Editing a minibinder against a Sordariales thioredoxin domain-containing protein

The starting design is a 94-residue minibinder that rests its first two helices against a thioredoxin domain-containing protein from Sordariales. All structures and binding effects described here come from computation, not experiment.

Target sequence, possibly one domain of the protein: MPVKTLTSDEVKRVLNERDHLAVVHCFTSNSDEKPIKAIMTQWASKYPEAAFYTLNLAESQDIVKSLDIEDSDSRFLVLRDGKKIGSVHCAKVAEEGQINLAEGEVRWLLGREEE

Starting binder: HLTIDEKIDKLIKKLSKRLSGLIDIMIDYFKNKIKKLKKDGDDKGLNEVVDKIADGIFNVLEDTFPKHIPLNEKVKQKIKNKIKDMAREKIKKQ

Backbone model:
């Protein structure tokens, strides 16, 4: 399934969906946005229970306040029924296992045990 | 009323399964480097890998830590040291 970059209005709609598990990569200009989006497309196949999205933090100040996050640092948010159940810092694909650790923690937040 | 050390120990125990899984991911990521460093007896290099593992895991879990545990530099280092101990034990078992 394709990974969609959400507008602010679309994020509000996603936040109001019931029985919805979402993983959102919130990116900044200092993020590997496109490589991470490509990886998330692979995650969408692995984890069909969740919808995968990206979000440009520069364009989403309402969401920054609503979810109590810093707008200067990119991260994965895991949302269940519009509530933040976890936040995982990740800006770069190539830094020493960062994306591997991020996937591990996302798996945990989605209810999948390691091993 | 728990001391800060007792709060940290309780946190590490509560997160034990999550930490173990993340450590396994990093050991696998570094597996060839760890194998070479063990073969060469390079303890300094192994400590550097352990430091990177703990730093990476701390970064991923930082938002998960309860807000009533203050994350000053002393507390951060105590948490990282616990993660390092767990990683060293797993590397030794290889």
């Amino acid at each position: 399934m394709p990974v969609k970059t959400l507008t602010s209005d679309e994020v509000k709609r996603v936040l109001n969906e019931r029985d919805h598990l979402a993983v959102v990569h919130c990116f900044t200009s200092n993020s590997d946005e496109k490589p991470i989006k490509a990886i998330m497309t692979q995650w969408a196949s692995k984890y069909p229970e969740a919808a995968f999205y990206t979000l440009n933090l520069a364009e989403s100040q309402d969401i920054v306040k609503s979810l109590d996050i810093e707008d200067s640092d990119s991260r994965f948010l895991v949302l269940r029924d519009g509530k933040k159940i976890g936040s995982v810092h990740c800006a770069k694909v190539a830094e020493e296992g960062q994306i591997n650790l991020a996937e591990g923690e996302v798996r945990w937040l989605l209810g999948r045990e390691e091993e | 009323h728990l001391t800060i050390d007792e709060k940290i120990d309780k946190l590490i125990k509560k997160l034990s399964k999550r930490l173990s899984g993340l450590i396994d991911i990093m050991i696998d990521y570094f597996k060839n480097k760890i194998k070479k460093l063990k073969k060469d007896g390079d303890d300094k290099g192994l400590n550097e890998v352990v430091d990177k593992i703990a730093d990476g895991i701390f970064n991923v879990l930082e938002d998960t830590f309860p807000k009533h545990i203050p994350l000053n530099e002393k507390v951060k280092q105590k948490i990282k040291n616990k993660i390092k101990d767990m990683a060293r034990e797993k590397i030794k078992k290889q």

On binder helix 1, Lys17 and Arg18 lie against target Trp108 and form salt bridges with target Glu113 and Glu105, respectively. Leu22, Ile25, Met26 and Tyr29 follow, covering target Gly104, Leu101, Asn100, Gly97 and Glu96. On binder helix 2, Lys52 pairs with target Glu96, while Ile57, Val60 and Leu61 gather around target Leu101 and Glu105. Binder Asp63 reaches target Arg75, Ser87 and His89, and the binder's loop residue Lys67 pairs with target Asp68.

Every edit is in the binder. Each mutant is made from, and compared with, the parent sequence, meaning the best design so far.

1. What do Arg18→Asp and Asp63→Asn do? Result: Predicted affinity is far lower, and the parent sequence stays. The mutant cannot be placed reliably on the target, so only the old contacts offer clues. Asp18 would put a negative charge beside target Glu105, and neutral Asn63 cannot keep the salt bridge to target Arg75.

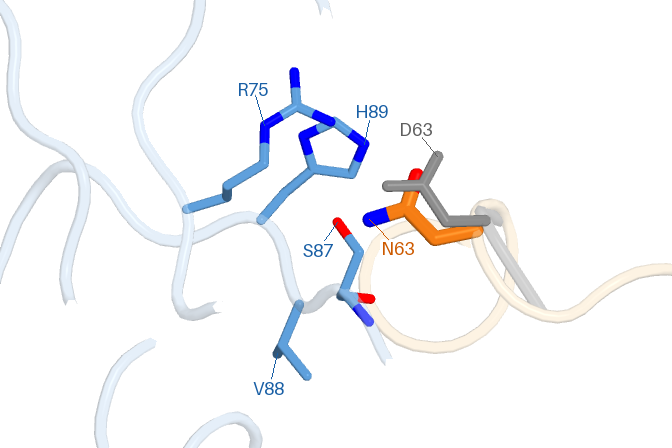
Asp63→Asn, overlaid on the earlier pose near target Arg75, Ser87 and His89, with the old side chain gray, the new one orange and target residues blue. These views use one predicted model apiece and draw its polar contacts as dashes; a bond that most other predictions lack is treated as absent in the text.

2. How does a mutant with Gly21→Tyr, Leu37→Ala and Leu61→Ile fare? Result: Predicted affinity is higher, and all three edits enter the parent sequence. Gly21 only grazed target Glu114, whereas Tyr21 lies against target Gly104, Trp108 and Glu113 and hydrogen-bonds to the Gly104 backbone. Position 37 makes no lasting contact either way, and Ile61 gives up target Glu105. Binder Asn59 gains target His89, while the bridge from Asp63 to target Arg75 and some nearby packing disappear. The tyrosine plausibly fills unused space, though its effect is not isolated.

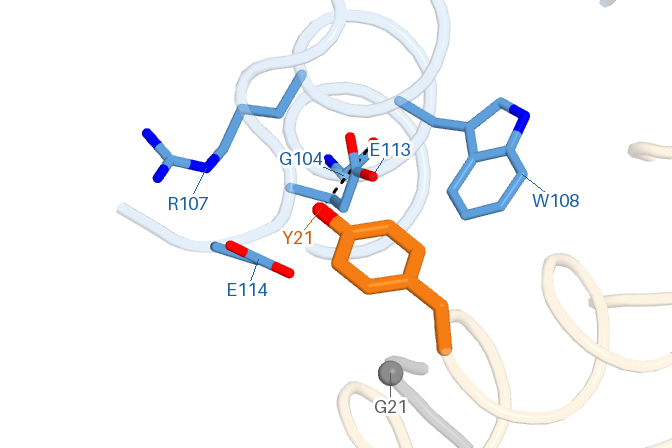
Gly21→Tyr beside target Gly104, Trp108, Glu113 and Glu114.

3. What follows from Tyr29→Trp, Asn59→Asp and Asp63→Val? Result: Predicted affinity is about the same, and the edits are not kept. Trp29 retains target Glu96 and Gly97 and adds Ala94. Asp59 forms a salt bridge with target Arg75 and a hydrogen bond to the His89 backbone. Val63 exchanges a hydrogen bond to target Ser87 for packing along Lys84, Ile85 and Gly86. Gains and losses may cancel.

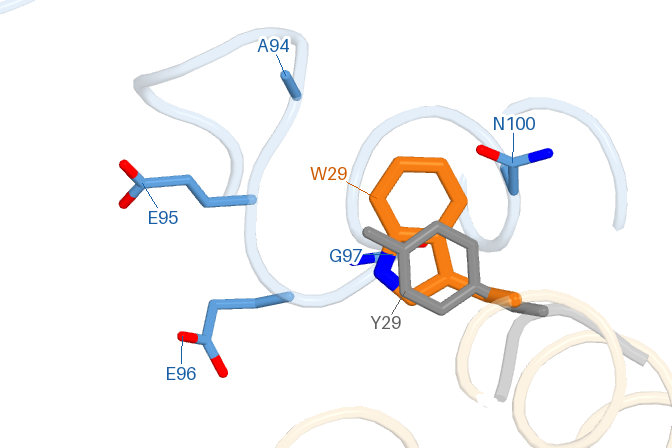
Tyr29→Trp with target Ala94, Glu96 and Gly97.

4. What happens with Phe30→Ile and Asp63→Leu? Result: The mutant has lower predicted affinity and is set aside. Ile30 loses a faint contact with target Glu96, and Leu63 rests on target Lys84, Gly86 and Ser87 without the old hydrogen bond. Target Glu96 gains a salt bridge from binder Lys33 but loses packing from binder Lys52. Since mutant 3 tolerates a nonpolar residue at 63, the changes around Glu96 may matter more.

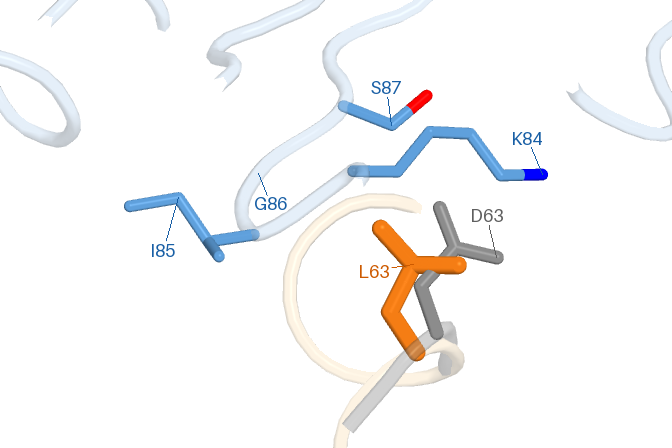
Asp63→Leu next to target Lys84, Ile85, Gly86 and Ser87.

5. How do Tyr21→Lys, Ile25→Gly and Asn59→Ser affect the design? Result: Predicted affinity is much lower, so the parent sequence stands. No dependable binding arrangement emerges. The edits remove the ring lying against target Gly104 and Trp108, the side chain covering target Asn100, and the amide touching target His89. Glycine may also loosen helix 1.

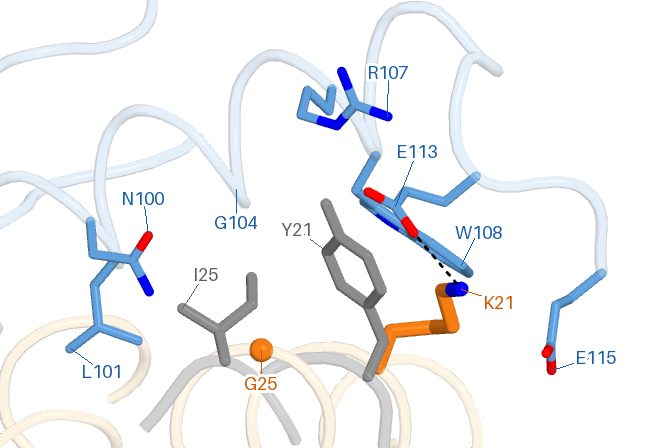
Tyr21→Lys and Ile25→Gly with target Asn100, Leu101, Gly104 and Trp108.

6. What comes of Lys17→Tyr, Arg18→Tyr, Met26→Val and Lys52→Arg? Result: Together they lower predicted affinity, and none is kept. Tyr18 still meets target Trp108 but cannot form the salt bridge to Glu105. The shorter Val26 holds target Leu101 and loses Gly97. Arg52 keeps the charge pair with target Glu96 without the packing, and position 17 only brushes target Trp108 before and after. Any of these losses could contribute.

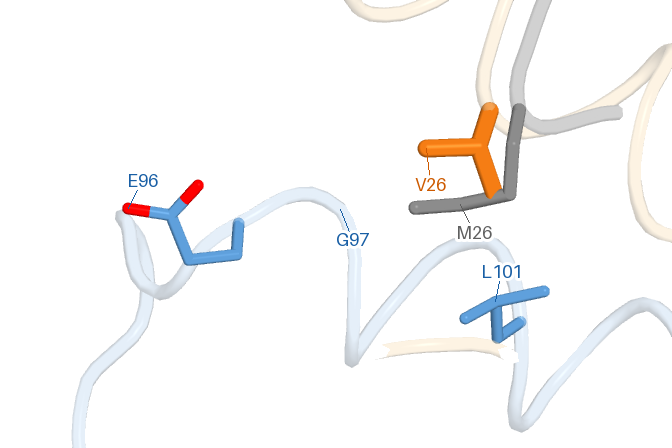
Met26→Val near target Glu96, Gly97 and Leu101.

7. What is the effect of Tyr21→Arg, Asn59→Thr, Val60→Asn and Asp63→Glu? Result: Predicted affinity is essentially unchanged, and the parent sequence remains. Arg21 loses the hydrogen bond to target Gly104 but pairs with Glu105 and lies on Trp108, which binder Arg18 leaves. Thr59 keeps target His89, and Asn60 keeps target Leu101 but not Glu105. Glu63 retains target Ser87 and bridges to Arg75, although it also nears the like-charged Asp73. The new salt bridges may offset the lost packing.

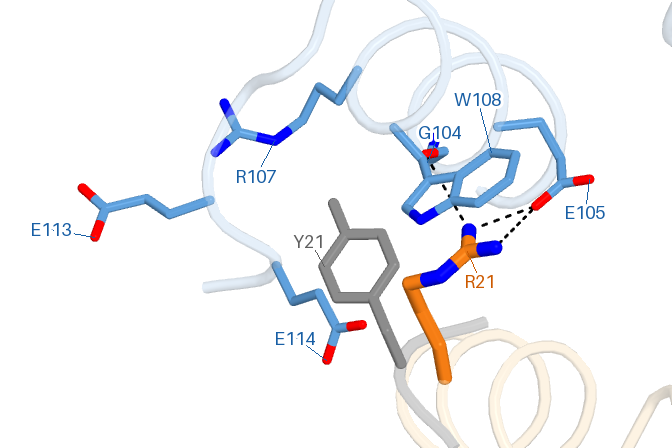
Tyr21→Arg among target Gly104, Glu105, Trp108 and Glu114.

8. How does the pair Arg18→Tyr and Ile25→Gln perform? Result: Predicted affinity falls far lower, and both edits are dropped. Tyr18 again keeps target Trp108 while losing the bridge to Glu105. Gln25 trades packing against target Asn100 for a hydrogen bond to Arg107. The drop exceeds that of mutant 6, which also has Tyr18, suggesting that position 25 prefers a nonpolar side chain, though the other edits differ.

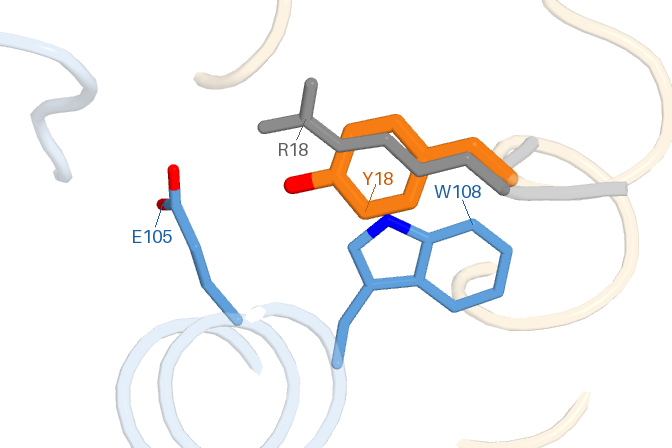
Arg18→Tyr with target Glu105 and Trp108.

9. What about Arg18→Gln, Leu22→Phe, Tyr29→Pro and Val60→Ile? Result: This mutant is far lower in predicted affinity and is discarded. Its position on the target is uncertain. Gln18 lacks the charge that paired with target Glu105, and Pro29 removes the ring over target Glu96 and Gly97 and may bend the helix. Larger side chains at 22 and 60 could also crowd target Leu101.

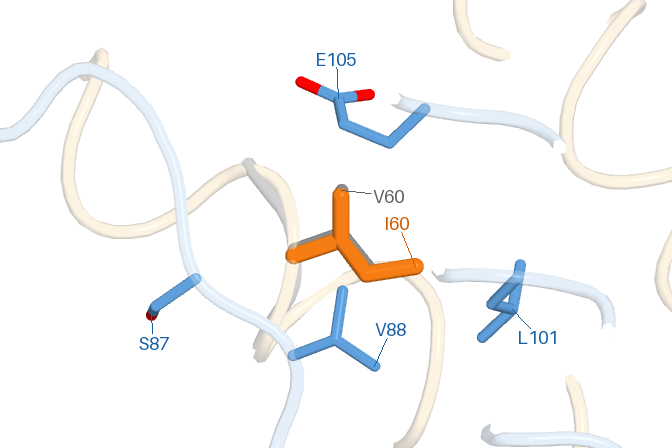
Val60→Ile, overlaid on the earlier pose, with target Ser87, Val88, Leu101 and Glu105.

10. Where do Lys33→Arg and Ile57→Tyr take the design? Result: Predicted affinity is lower, leaving the parent sequence in place. Arg33 forms a salt bridge with target Glu96 where lysine had no stable contact, and Tyr57, like isoleucine, only skims target Leu101. Binder Leu22, Phe30 and Asp63 gain contacts with target Gly104, Glu96 and Arg75, respectively. These contacts do not explain the decline.

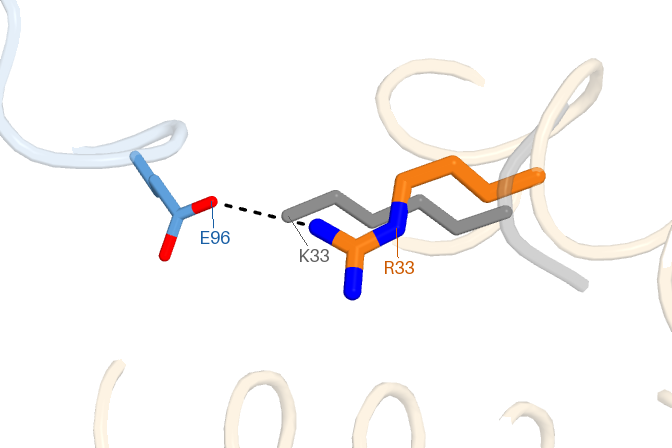
Lys33→Arg beside target Glu96.

11. What do Ile57→Val and Asn59→Gly bring? Result: The mutant has higher predicted affinity and becomes the parent sequence. Val57 remains at the fringe of target Leu101, while Gly59 gives up target His89 and hardly reaches Ser87. The gains appear on helix 1, where Ile25 now meets target Leu101 and Phe30 meets target Glu96. Smaller side chains on helix 2 may let helix 1 settle closer, but neither edit is tested alone.

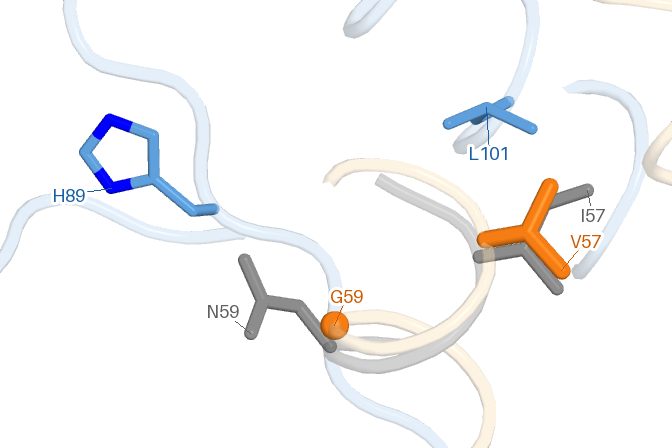
Asn59→Gly and Ile57→Val with target His89 and Leu101.

12. How does the design respond to Met26→Phe and Phe30→Trp? Result: Predicted affinity is far lower, and neither edit is carried forward. The modelled complex is too uncertain to read. In the parent sequence, flexible Met26 fits against target Gly97 and Leu101, with Phe30 one turn away on target Glu96. Bulkier rings may not fit so close to the target's backbone.

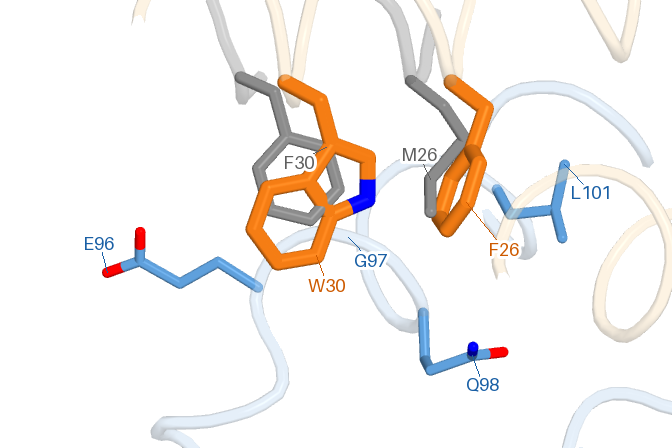
Met26→Phe and Phe30→Trp near target Glu96, Gly97, Gln98 and Leu101.

13. What happens with Ile25→Arg, Lys33→Glu and Asp63→Val? Result: The combination gives much lower predicted affinity and is not kept. It finds no trustworthy placement. In the current parent sequence, Ile25 covers target Asn100 and Leu101, Lys33 pairs with target Glu96, and Asp63 pairs with target Lys84. The edits would put a charge into a packing site and remove both pairings, with Glu33 possibly repelling target Glu96.

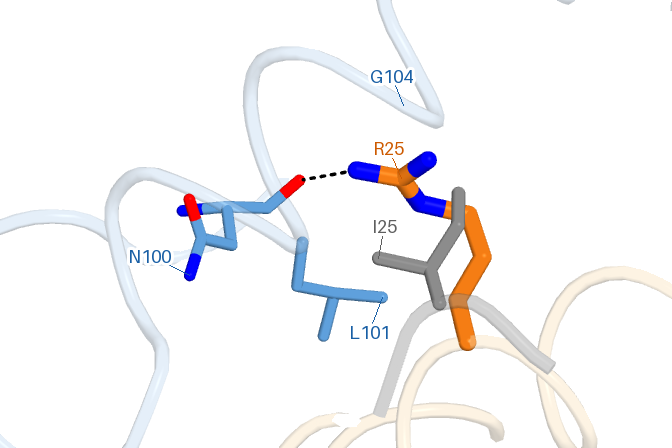
Ile25→Arg with target Asn100, Leu101 and Gly104.

14. How does a mutant carrying Ile4→Glu, Tyr21→Lys, Val60→Thr and Ile61→Phe compare? Result: Its predicted affinity is far lower, and the parent sequence holds. Lys21 still touches target Trp108 and Glu113 but leaves Gly104, hydrogen-bonding to the Glu113 backbone instead. Thr60 loses target Val88, and binder Asp63 switches from target Lys84 to Arg75. Positions 4 and 61 stay off the interface, though they could affect the fold. Since mutant 7 tolerates polar residues at 21 and 60, the contacts explain this drop only in part.

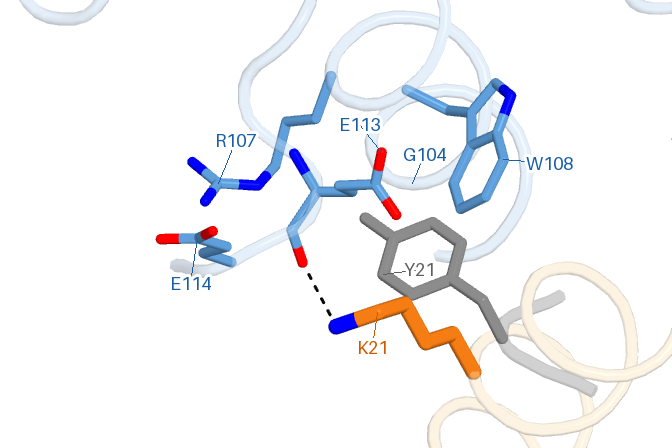
Tyr21→Lys beside target Gly104, Trp108 and Glu113.

15. What follows from Arg18→Asn and Lys52→Trp? Result: Predicted affinity ends up much lower, and the edits are left behind. The binder sits differently on the target. Asn18 holds neither target Glu105 nor Trp108, and Trp52 lies against target Gln42 instead of Glu96. The lost salt bridges may have helped set the binder's orientation.

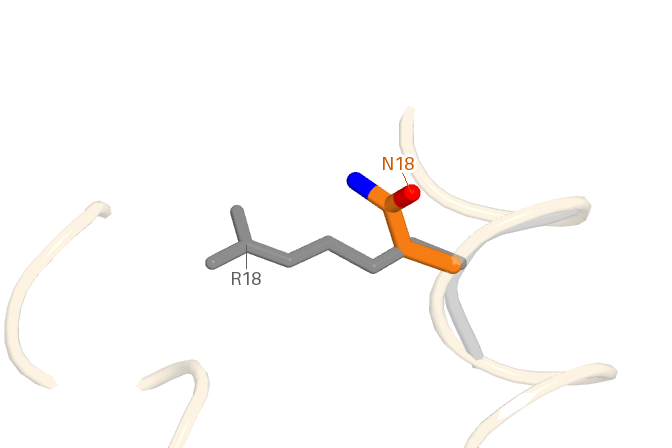
Arg18→Asn, with the earlier binder overlaid on the mutant's pose and no target residue near enough to draw.

16. What is the effect of Ile25→Met, Lys52→Ser and Gly56→Met? Result: Predicted affinity is lower, so the parent sequence is retained. Met25 keeps target Asn100 but exchanges Leu101 for Gly104. Ser52 loses target Glu96 entirely, while Met56 reaches target Gly97 and Gln98, where glycine made little contact. The binder gains contacts at target Ile85 and Ser87, but Met26, Phe30 and Val60 lose target Gly97, Glu96 and Val88, respectively. The additions apparently fail to make up for a looser hold around target Glu96.

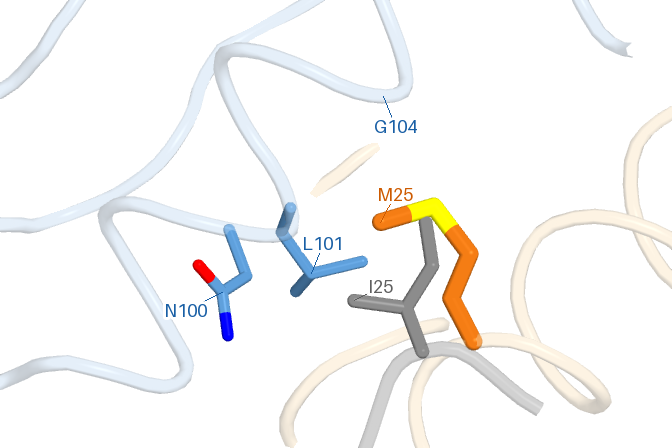
Ile25→Met near target Asn100, Leu101 and Gly104.

17. What comes of Leu15→Tyr, Arg18→Lys, Asn32→Pro and Lys35→Glu? Result: Predicted affinity is higher, and all four edits join the parent sequence. Lys18 preserves both the salt bridge to target Glu105 and the packing against Trp108. Positions 15, 32 and 35 have no lasting target contact before or after. The contacts do not account for the gain, and no single edit can be credited.

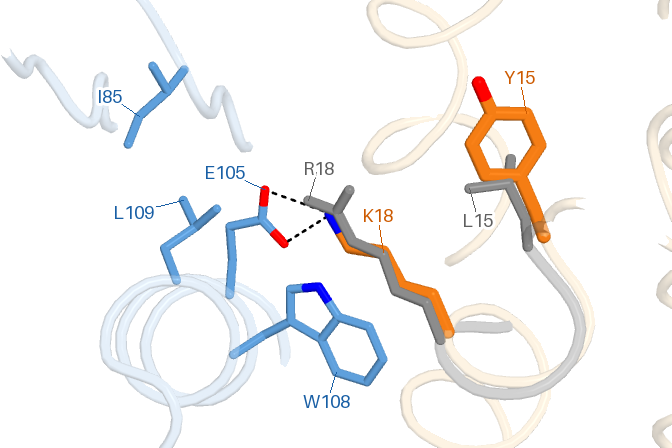
Arg18→Lys and Leu15→Tyr with target Ile85, Glu105, Trp108 and Leu109.

Mutant 17 is the best design overall, with a confidently modelled interface and far higher predicted affinity than the start. It combines Gly21→Tyr, Leu37→Ala and Leu61→Ile from mutant 2, Ile57→Val and Asn59→Gly from mutant 11, and its own Leu15→Tyr, Arg18→Lys, Asn32→Pro and Lys35→Glu.

Final binder: HLTIDEKIDKLIKKYSKKLSYLIDIMIDYFKPKIEKAKKDGDDKGLNEVVDKIADGVFGVIEDTFPKHIPLNEKVKQKIKNKIKDMAREKIKKQ

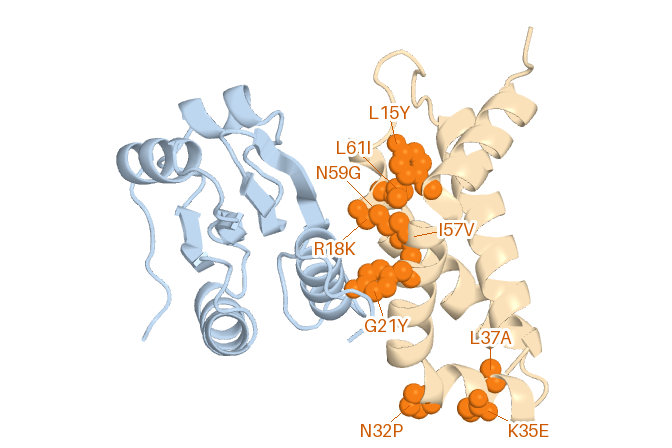
The whole final complex, with the target pale blue, the binder pale orange and side chains that differ from the start as orange spheres.

What does this target want from a binder? Every mutant combines edits, so preferences at single positions are inferences. The predictions favor a long, positive side chain, Lys or Arg, at binder position 18, pairing with target Glu105 while lying on Trp108. They favor Tyr21 against target Gly104 and Trp108, although Arg is tolerated there in one combination. Around target Leu101 they favor moderately sized nonpolar residues: binder Leu22, Ile25, Met26 and Val60. At the target's Glu96 loop they favor the rings of binder Tyr29 and Phe30, with Lys33 and Lys52 supplying opposite charge. Small residues suit binder positions 57 and 59, while position 63, finally an Asp paired with target Lys84, appears more permissive.

The predictions disfavor mutants that remove the positive charge at binder position 18, replace Lys52, put glycine or a polar residue at 25, enlarge 26 and 30 together, or place proline at the contacting position 29. Extra contacts alone do not ensure higher predicted affinity.